Edits to a minibinder for a Pezizomycotina NAD(P)-binding domain-containing protein

The target is an NAD(P)-binding domain-containing protein from Pezizomycotina, possibly a single domain of it.

Target sequence: MKSGAGGKGGPERTYAIDRDAAIHFIRAAASTPTVTRFLMISYLASRRSKPAWWSDEAWRAAEEVNTKVLPHYYAAKLAADEVLYAVSKERSGFVGINLRPGSLTLDPAGKVELGKTKHSRGNVSRESVAKVADLLLASEGVKSAWVDLLDGEEDMEQAVQRVVAEGVDAAEGEAIF

Starting binder: MADFEVSVSDDGDTIAAAAATDDGVLEVKVIPRPDGTVTVVLMTDDGSAYAATFRSAADARDFRLRRRR

Predicted complex (target, then binder):
């Protein structure tokens, strides 16, 4: 976790790193004809609109984080997420995946909640995130999408197969969809 | 701003590489896949992570990530 969150002196570094550097890398990858898939780790609360699968309570919790706890981190990550999604629509043969985990822990990999999560916050193993990212990138037929991720009760391989087969996209409900 | 470049070995083994930027140290891992594609994973010391899949190791070796001047 990056220290120094919150101050006015901190926002310029947050925007330089989490937004501008991220967007630069996204655009470089998308402009490279031989890059066929690109995945970025983001955060499930980085959205503008309440999705249909969250309760009002879950949405309120996300709004609190995005407005009161980490407003600049939220804005920076969301901007990068939206750029990846947009360039994925523009370039044929390029799959852009926003993998959007909750709060990362050092627990061993385990079962997951993947795609459209019931909750807007929770923990997820860093090892699970890495394994899900690898599985998504290896999956034939994977499409550009926002994919939310928390620790949960579904077998990881089955969860990835389901998300790919069903074309699950947690960007549903966002203007960029 | 420091430029960022990625190097990938021709021998097909997974290779960890690093590049320095003025935004932090970037650790790079290269993961060859059974279908001949190569996934390059970039991780920053501030917790950001990205992965790009290239059609071949040669294509990954030619990739340049540079800041605009």
């Amino acid at each position: 976790m990056k220290s120094g969150a919150g101050g006015k002196g901190g926002p310029e570094r947050t925007y330089a790193i989490d937004r501008d550097a991220a967007i630069h890398f996204i655009r470089a990858a998308a402009s490279t004809p031989t890059v066929t898939r690109f995945l970025m780790i983001s955060y499930l609360a980085s959205r503008r609109s309440k999705p249909a699968w969250w309760s009002d309570e879950a949405w309120r919790a996300a709004e609190e984080v995005n407005t009161k706890v980490l407003p600049h981190y939220y804005a920076a990550k969301l901007a990068a997420d939206e750029v990846l999604y947009a360039v994925s629509k523009e370039r044929s043969g390029f799959v852009g995946i926003n993998l959007r985990p909750g709060s990362l822990t050092l627990d061993p990999a385990g079962k997951v909640e993947l795609g459209k999560t019931k909750h807007s916050r929770g923990n997820v193993s860093r090892e699970s995130v890495a394994k899900v990212a690898d599985l998504l990138l290896a999956s034939e037929g994977v499409k550009s999408a926002w994919v939310d991720l928390l620790d949960g009760e579904e077998d990881m391989e089955q969860a990835v197969q389901r998300v790919v087969a069903e074309g699950v996209d947690a960007a549903e409900g966002e203007a960029i969809f | 701003m420091a430029d960022f470049e990625v190097s990938v070995s021709d021998d097909g083994d997974t290779i960890a590489a690093a590049a320095a930027t003025d935004d932090g140290v970037l650790e790079v891992k290269v993961i060859p896949r059974p279908d001949g594609t190569v996934t390059v994973v970039l991780m920053t010391d501030d917790g950001s992570a990205y992965a790009a899949t290239f059609r071949s190791a040669a294509d990954a070796r030619d990739f340049r990530l540079r800041r605009r001047r």

Every structure and outcome here is a computed view of the interface, and none was measured at the bench.

Trial 1. With F54Y+L65F, predicted affinity for the target decreased. In the starting design, the first parent, binder Phe54 in strand 5 had rested against target Val35, and binder Leu65 in strand 6 against the helical target residues His24 and Phe25. The edited binder could not be placed reliably, so its contacts were unknown. Both edits added bulk at packed positions, but their effects could not be separated here. Neither was kept.

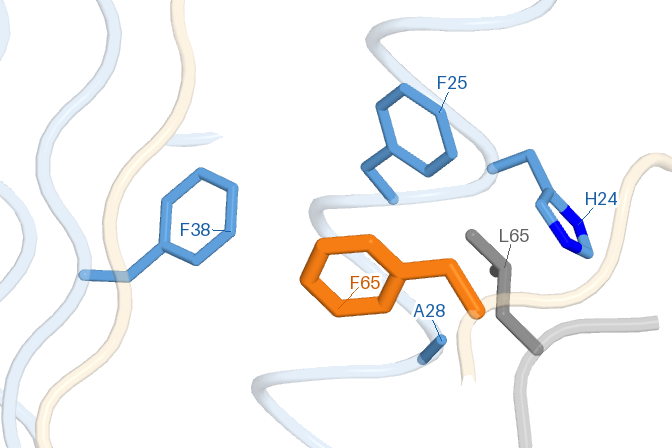
L65F near target His24, Phe25, Ala28 and Phe38, with the old side chain gray, the new one orange and target residues blue. Throughout, dashed lines are the polar contacts of just the one model drawn; the text counts only contacts that most of the models share.

Trial 2. The A51Q+R66V form of the binder was predicted to grip the target less tightly. Binder Ala51 in strand 5 had hydrogen-bonded to target Leu39, backbone to backbone, and the binder's loop residue Arg66 had used its backbone to bond to target His24. No dependable complex emerged after the edits. Neither bond involved the binder's side chain directly, so the longer, polar glutamine or the branched valine may have disturbed the surrounding fit. Both were dropped.

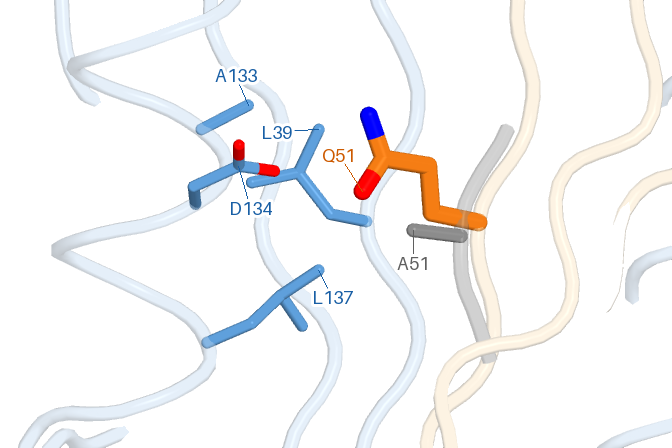
A51Q with target Leu39, Ala133, Asp134 and Leu137.

Trial 3. F54Y alone likely disfavored complex formation in the model. The parent's Phe54 had lain against target Val35, whereas the tyrosine variant had no convincing bound arrangement. Tyrosine differs only by a hydroxyl, which may have lacked room or a hydrogen-bond partner beside this nonpolar residue. This edit could account for the loss in trial 1, leaving the effect of L65F unresolved. Phe54 stayed.

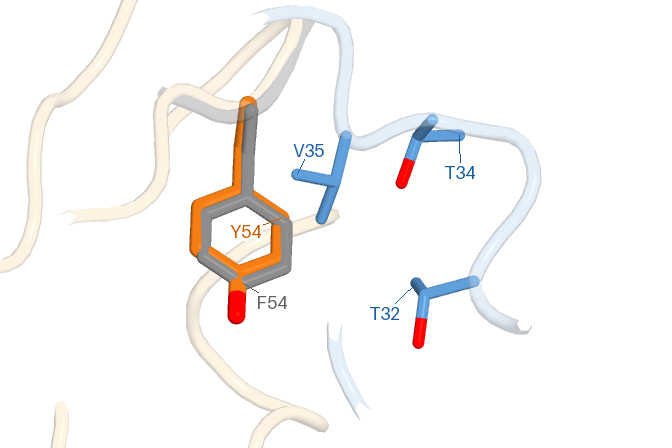
F54Y with target Thr32, Thr34 and Val35.

Trial 4. For R67V, the computed call was that binding stayed about flat. The binder's loop residue Arg67 had made a backbone hydrogen bond to target His24. Val67 instead leaned on target Ala21, and binder Asp23 picked up contact with target Arg13. Trading a polar link for a little packing seemed to be an even exchange, and the parent was unchanged.

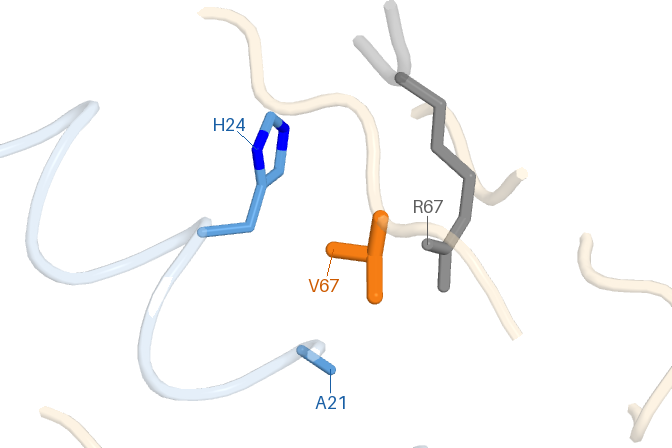
R67V with target Ala21 and His24, the old binder superposed on the new pose.

Trial 5. After R33G, affinity was expected to stay roughly where it was. Binder Arg33 in strand 3 had formed a salt bridge with target Asp134 and touched target Ala138, while glycine made no lasting contact. The bridge apparently contributed little, as often happens when water competes for both charges. The edit was not adopted.

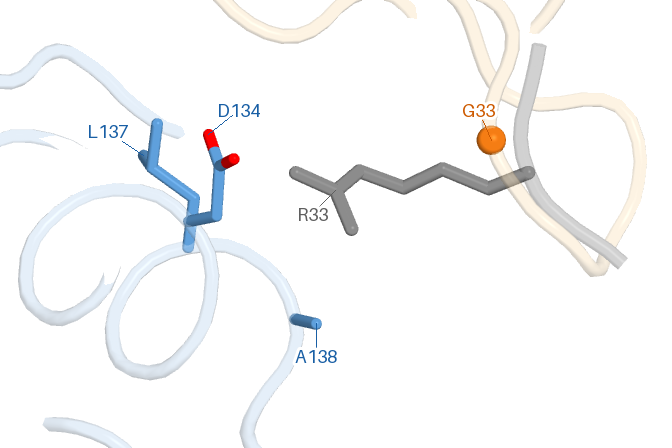
R33G with target Asp134, Leu137 and Ala138.

Trial 6. The S48N form was predicted to hold the target more tightly. Binder Ser48 in strand 5 had only grazed target Asp18 and Lys77, but Asn48 hydrogen-bonded to both. Asparagine reaches farther than serine, and its amide can donate to a carboxylate while accepting from a lysine, which plausibly suited this oppositely charged pair. This design became the parent.

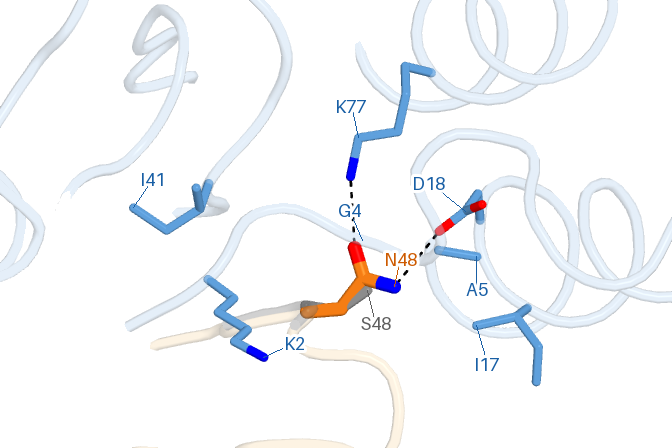
S48N with target Asp18 and Lys77 and nearby Lys2, Gly4, Ala5, Ile17 and Ile41.

Trial 7. R33K was predicted to disfavor complex formation strongly. In this parent, binder Arg33 had simply rested on target Ala138, and with lysine the binder had no trustworthy placement. The contacts did not explain the loss: lysine kept the charge, and removing the side chain altogether had been tolerated in the earlier parent. Arg33 was retained.

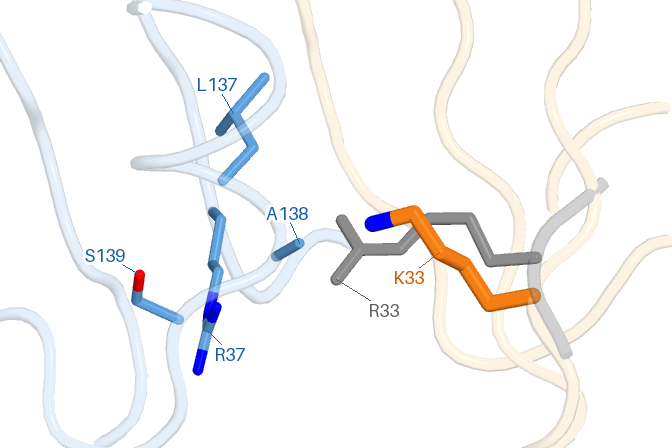
R33K with target Arg37, Leu137, Ala138 and Ser139.

Trial 8. The call for D46S was that predicted binding went up. The binder's loop residue Asp46 had touched target Ala5 and Ile17, but its negative charge sat close to that of target Asp18. Ser46 kept the Ile17 contact and settled against target Gly4, forming a hydrogen bond between their backbones. Binder Asn48 also bonded to the Gly4 backbone. A small neutral residue probably relieved the repulsion and let the loop fit against the target's N-terminal segment. D46S joined S48N in the parent.

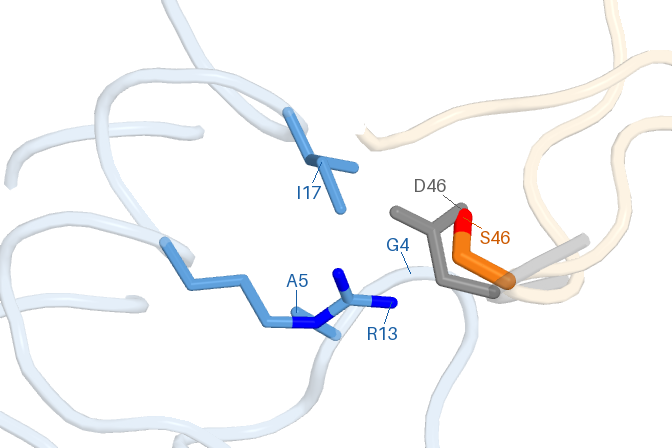
D46S with target Gly4, Ala5, Arg13 and Ile17.

Trial 9. With F4L+A52F, computed affinity increased. Binder position 4, in strand 1, had no consistent target contact as either phenylalanine or leucine. In strand 5, binder Ala52 had only brushed target Val35, Arg37 and Phe38, whereas Phe52 packed against target Phe25, Ala29 and Phe38. Binder Leu65 and Arg66 also regained their contacts with target His24. The new ring seemed to fill a hydrophobic space between the target's helix and strand, though this trial did not isolate it. Both edits were carried forward.

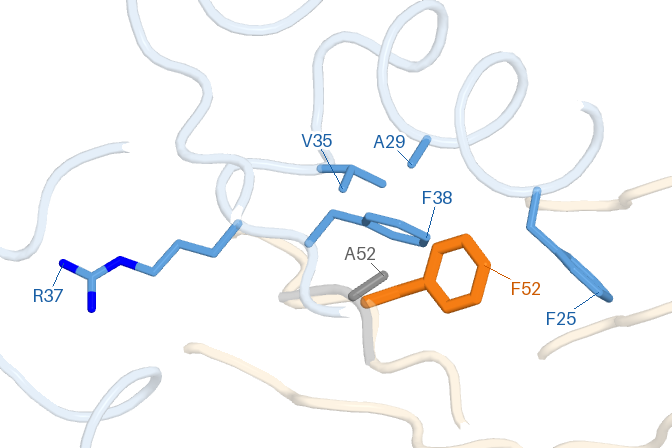
A52F with target Phe25, Ala29, Val35, Arg37 and Phe38.

Trial 10. The T21D form was modelled as gripping the target about as tightly as the parent. The binder's loop residue Thr21 had been in marginal contact with target Phe25, and Asp21 had no steady partner. Elsewhere, binder Leu4 reached target Phe25 while binder Ala49 lost its packing against target Ile41. The added charge was probably tolerated because it stayed clear of the target. The edit was set aside.

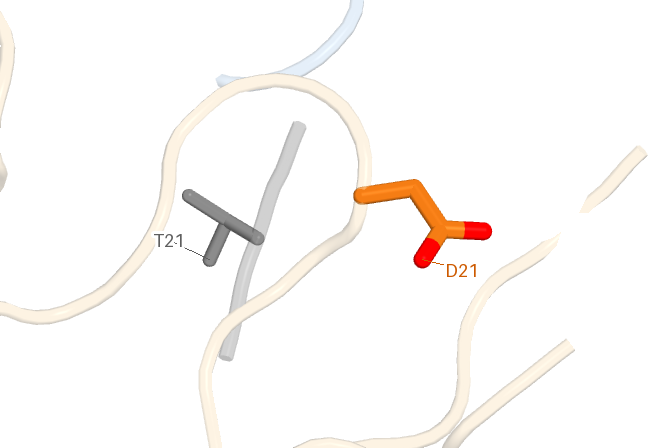
T21D, with the old binder superposed on the new pose and no target residue near enough to draw.

Trial 11. A49P left predicted complex formation largely unaffected. Binder Ala49 in strand 5 had both packed against target Ile41 and hydrogen-bonded to its backbone. Proline, which has no amide hydrogen, kept only the packing. Binder Val25 and Thr44 gained contact with target Phe25, and binder Asp22 with target Ala16, while binder Phe63 and Leu65 lost contact with target Ala28 and His24, respectively. These shifts may have offset the missing bond. Ala49 remained.

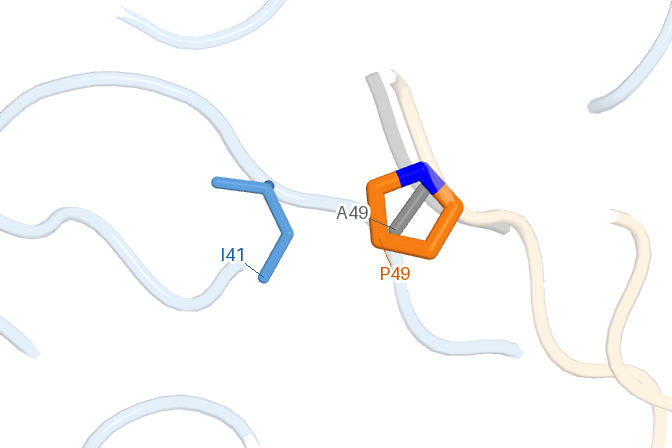
A49P with target Ile41.

Trial 12. For the reversion L4F, the prediction was essentially flat binding. Binder Leu4 had made no stable contact, and the restored phenylalanine reached target Phe25, while binder Ala49 lost its packing with target Ile41. Because this variant retained Phe52 and matched the parent, it pointed to A52F as the source of the gain in trial 9. The parent kept Leu4.

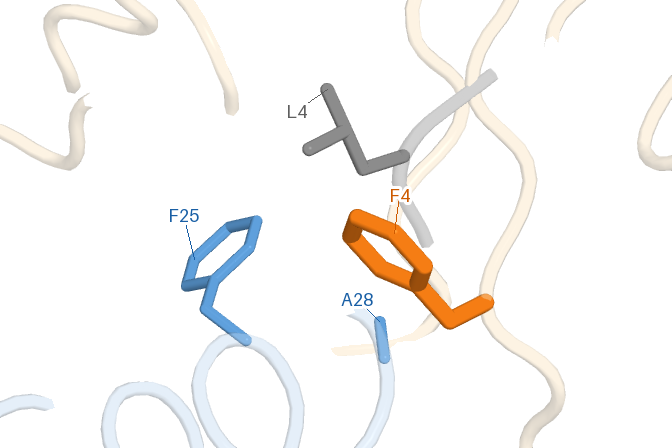
L4F with target Phe25 and Ala28, the old binder overlaid on the new pose.

Trial 13. With R67S, expected affinity hardly moved. Both arginine and serine at this binder loop position only skimmed target His24, although neighboring binder Arg66 lost its backbone hydrogen bond to that histidine. Together with R67V, this suggested that the side chain at position 67 mattered little. The parent stood.

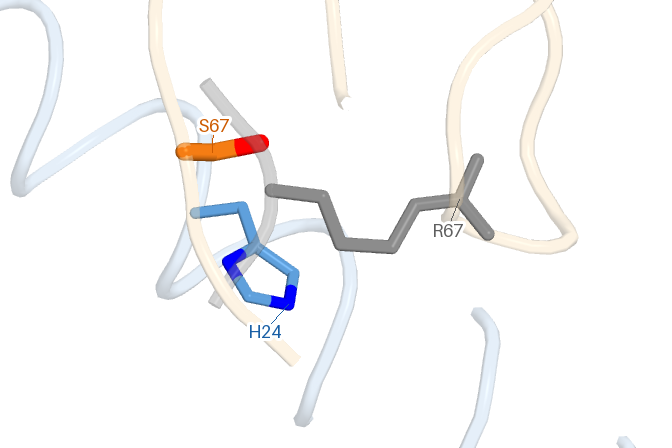
R67S with target His24, the old binder overlaid on the new pose.

Trial 14. The R55E form was predicted to hold the target about as well as the parent. The binder's loop residue Arg55 had hydrogen-bonded to the backbone of target Pro33, and had both packing and a main-chain bond with target Thr34. Glu55 kept the Thr34 interactions and touched target Thr36, but the Pro33 bond was lost, as was the bond from binder Thr53's backbone to Thr36. Charge reversal was perhaps harmless because these partners were uncharged. It was not kept.

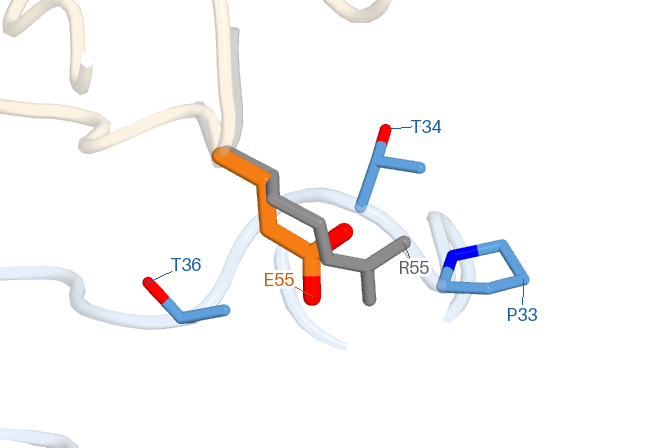
R55E with target Pro33, Thr34 and Thr36.

Trial 15. L65V strongly favored complex formation in the prediction. Binder Val65 in strand 6 touched the same target residues as Leu65 had: His24, Phe25 and Ala28. The differences lay elsewhere, as binder Asp3 gained contact with target Phe25, binder Phe54 with target Thr34, and binder Arg68 with target Asp20. Binder Arg55 lost its backbone bond to Thr34, and binder Phe63 left target Ala28. Valine is shorter and well suited to strands, so it may have steadied strand 6 and improved its seating on the helix, though the contacts alone did not explain so large a gain. This design became the parent.

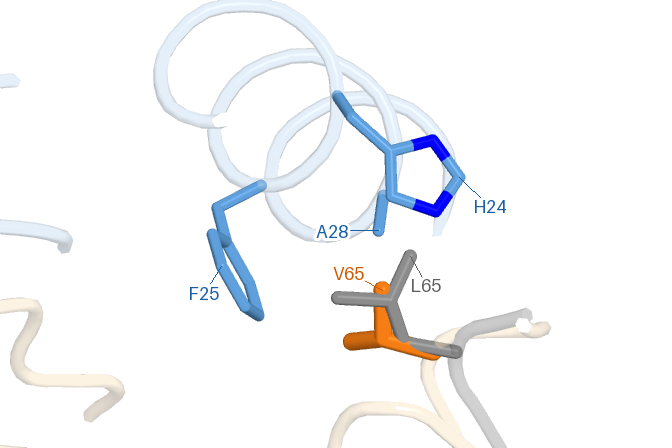
L65V with target His24, Phe25 and Ala28.

Trial 16. The computed call for Y50E was that binding fell sharply. Binder Tyr50 in strand 5 had nestled among target Ala22, Phe25, Phe38 and Met40, and the glutamate variant gave no reliable complex. Replacing an aromatic ring with a carboxylate likely removed central packing and put a charge in nonpolar surroundings. Tyr50 stayed.

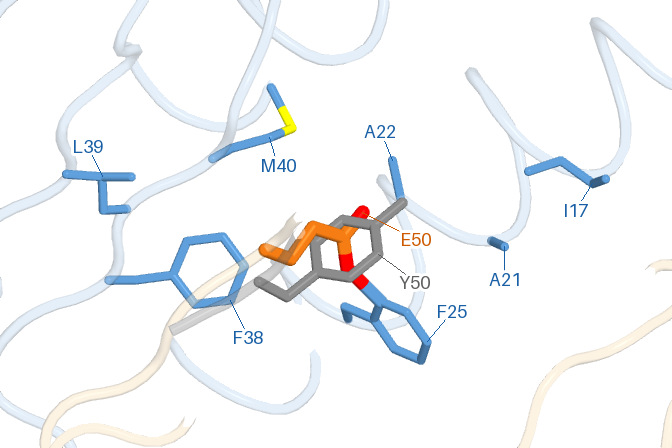
Y50E with target Ala22, Phe25, Phe38 and Met40 and nearby Ile17, Ala21 and Leu39.

Trial 17. After L4M, predicted affinity dropped steeply. Binder Leu4 had only just reached target Phe25, and Met4 packed against it. Binder Arg55 recovered its backbone bond to target Thr34, but binder Asp3 lost contact with Phe25, binder Asp22 its backbone bond to target Arg13, and binder Ala49 its packing with target Ile41. Phenylalanine here had reached Phe25 without penalty in an earlier parent, so that contact was no clear explanation, and the size of the loss remained puzzling. The edit was rejected.

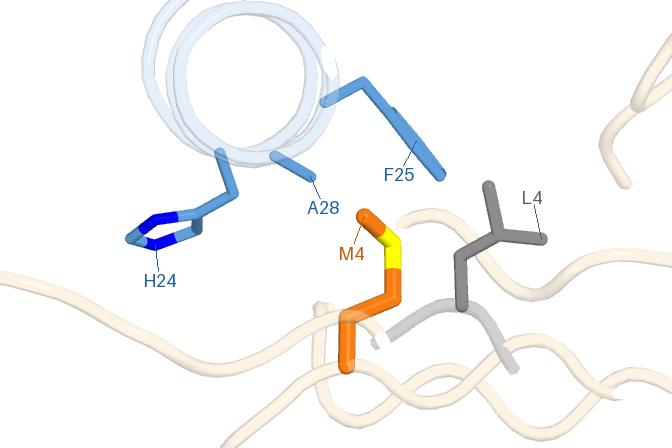
L4M with target His24, Phe25 and Ala28, the old binder superposed on the new pose.

Trial 18. The A49V+A51I form was predicted to grip the target far less tightly. Both binder positions in strand 5 kept their backbone bonds, to target Ile41 and Leu39 respectively. Val49 still packed against Ile41, and Ile51 added contact with target Leu39 and Leu137. Binder Leu4 gained contact with target Phe25, and binder Thr21 with target Ala21 and His24. However, binder Asp3, Asp22 and Arg33 lost their links to target Phe25, Arg13 and Ala138, respectively. The bulkier side chains may have shifted the binder, but neither could be singled out, and both were dropped.

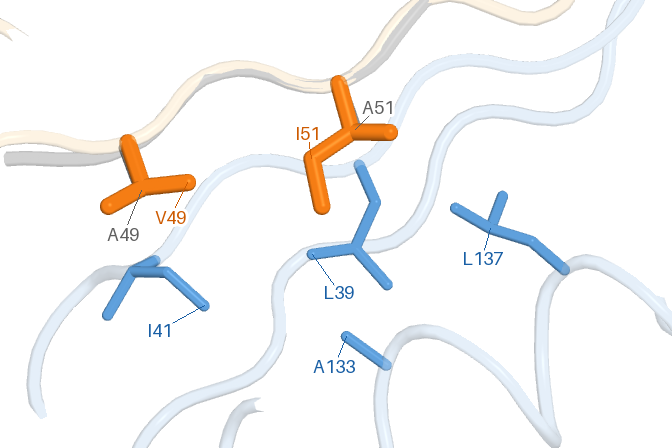
A49V and A51I with target Leu39, Ile41, Ala133 and Leu137.

The best design was that of trial 15, carrying F4L+D46S+S48N+A52F+L65V. It had a confidently modelled interface and was predicted to bind far better than the start.

Final binder: MADLEVSVSDDGDTIAAAAATDDGVLEVKVIPRPDGTVTVVLMTDSGNAYAFTFRSAADARDFRVRRRR

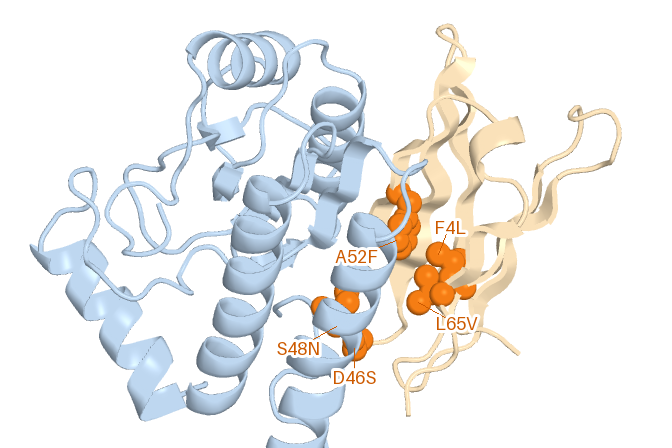
The final complex, with the target pale blue, the binder pale orange and side chains that differ from the start as orange spheres.

For this target, the predictions favored a binder strand paired with the target's strand from Thr36 to Ile41, through the backbones of binder Ala49, Ala51 and Thr53. They favored aromatic side chains at binder positions 50 and 52, covering the hydrophobic surface around target Phe25 and Phe38, along with phenylalanine at 54 against target Val35 and a compact valine at 65 against target His24, Phe25 and Ala28. Near target Asp18 they preferred neutral polar residues: asparagine at binder position 48, which also reached target Lys77, and serine at 46. Binder positions 21, 55 and 67 tolerated the changes tried.

The predictions argued against a negative charge at binder positions 46 or 50, tyrosine at 54 and, for unclear reasons, lysine at 33 or methionine at 4. Alanine looked safest at 51, although larger residues there were tried only alongside other edits. Added contact alone did not reliably improve predicted binding.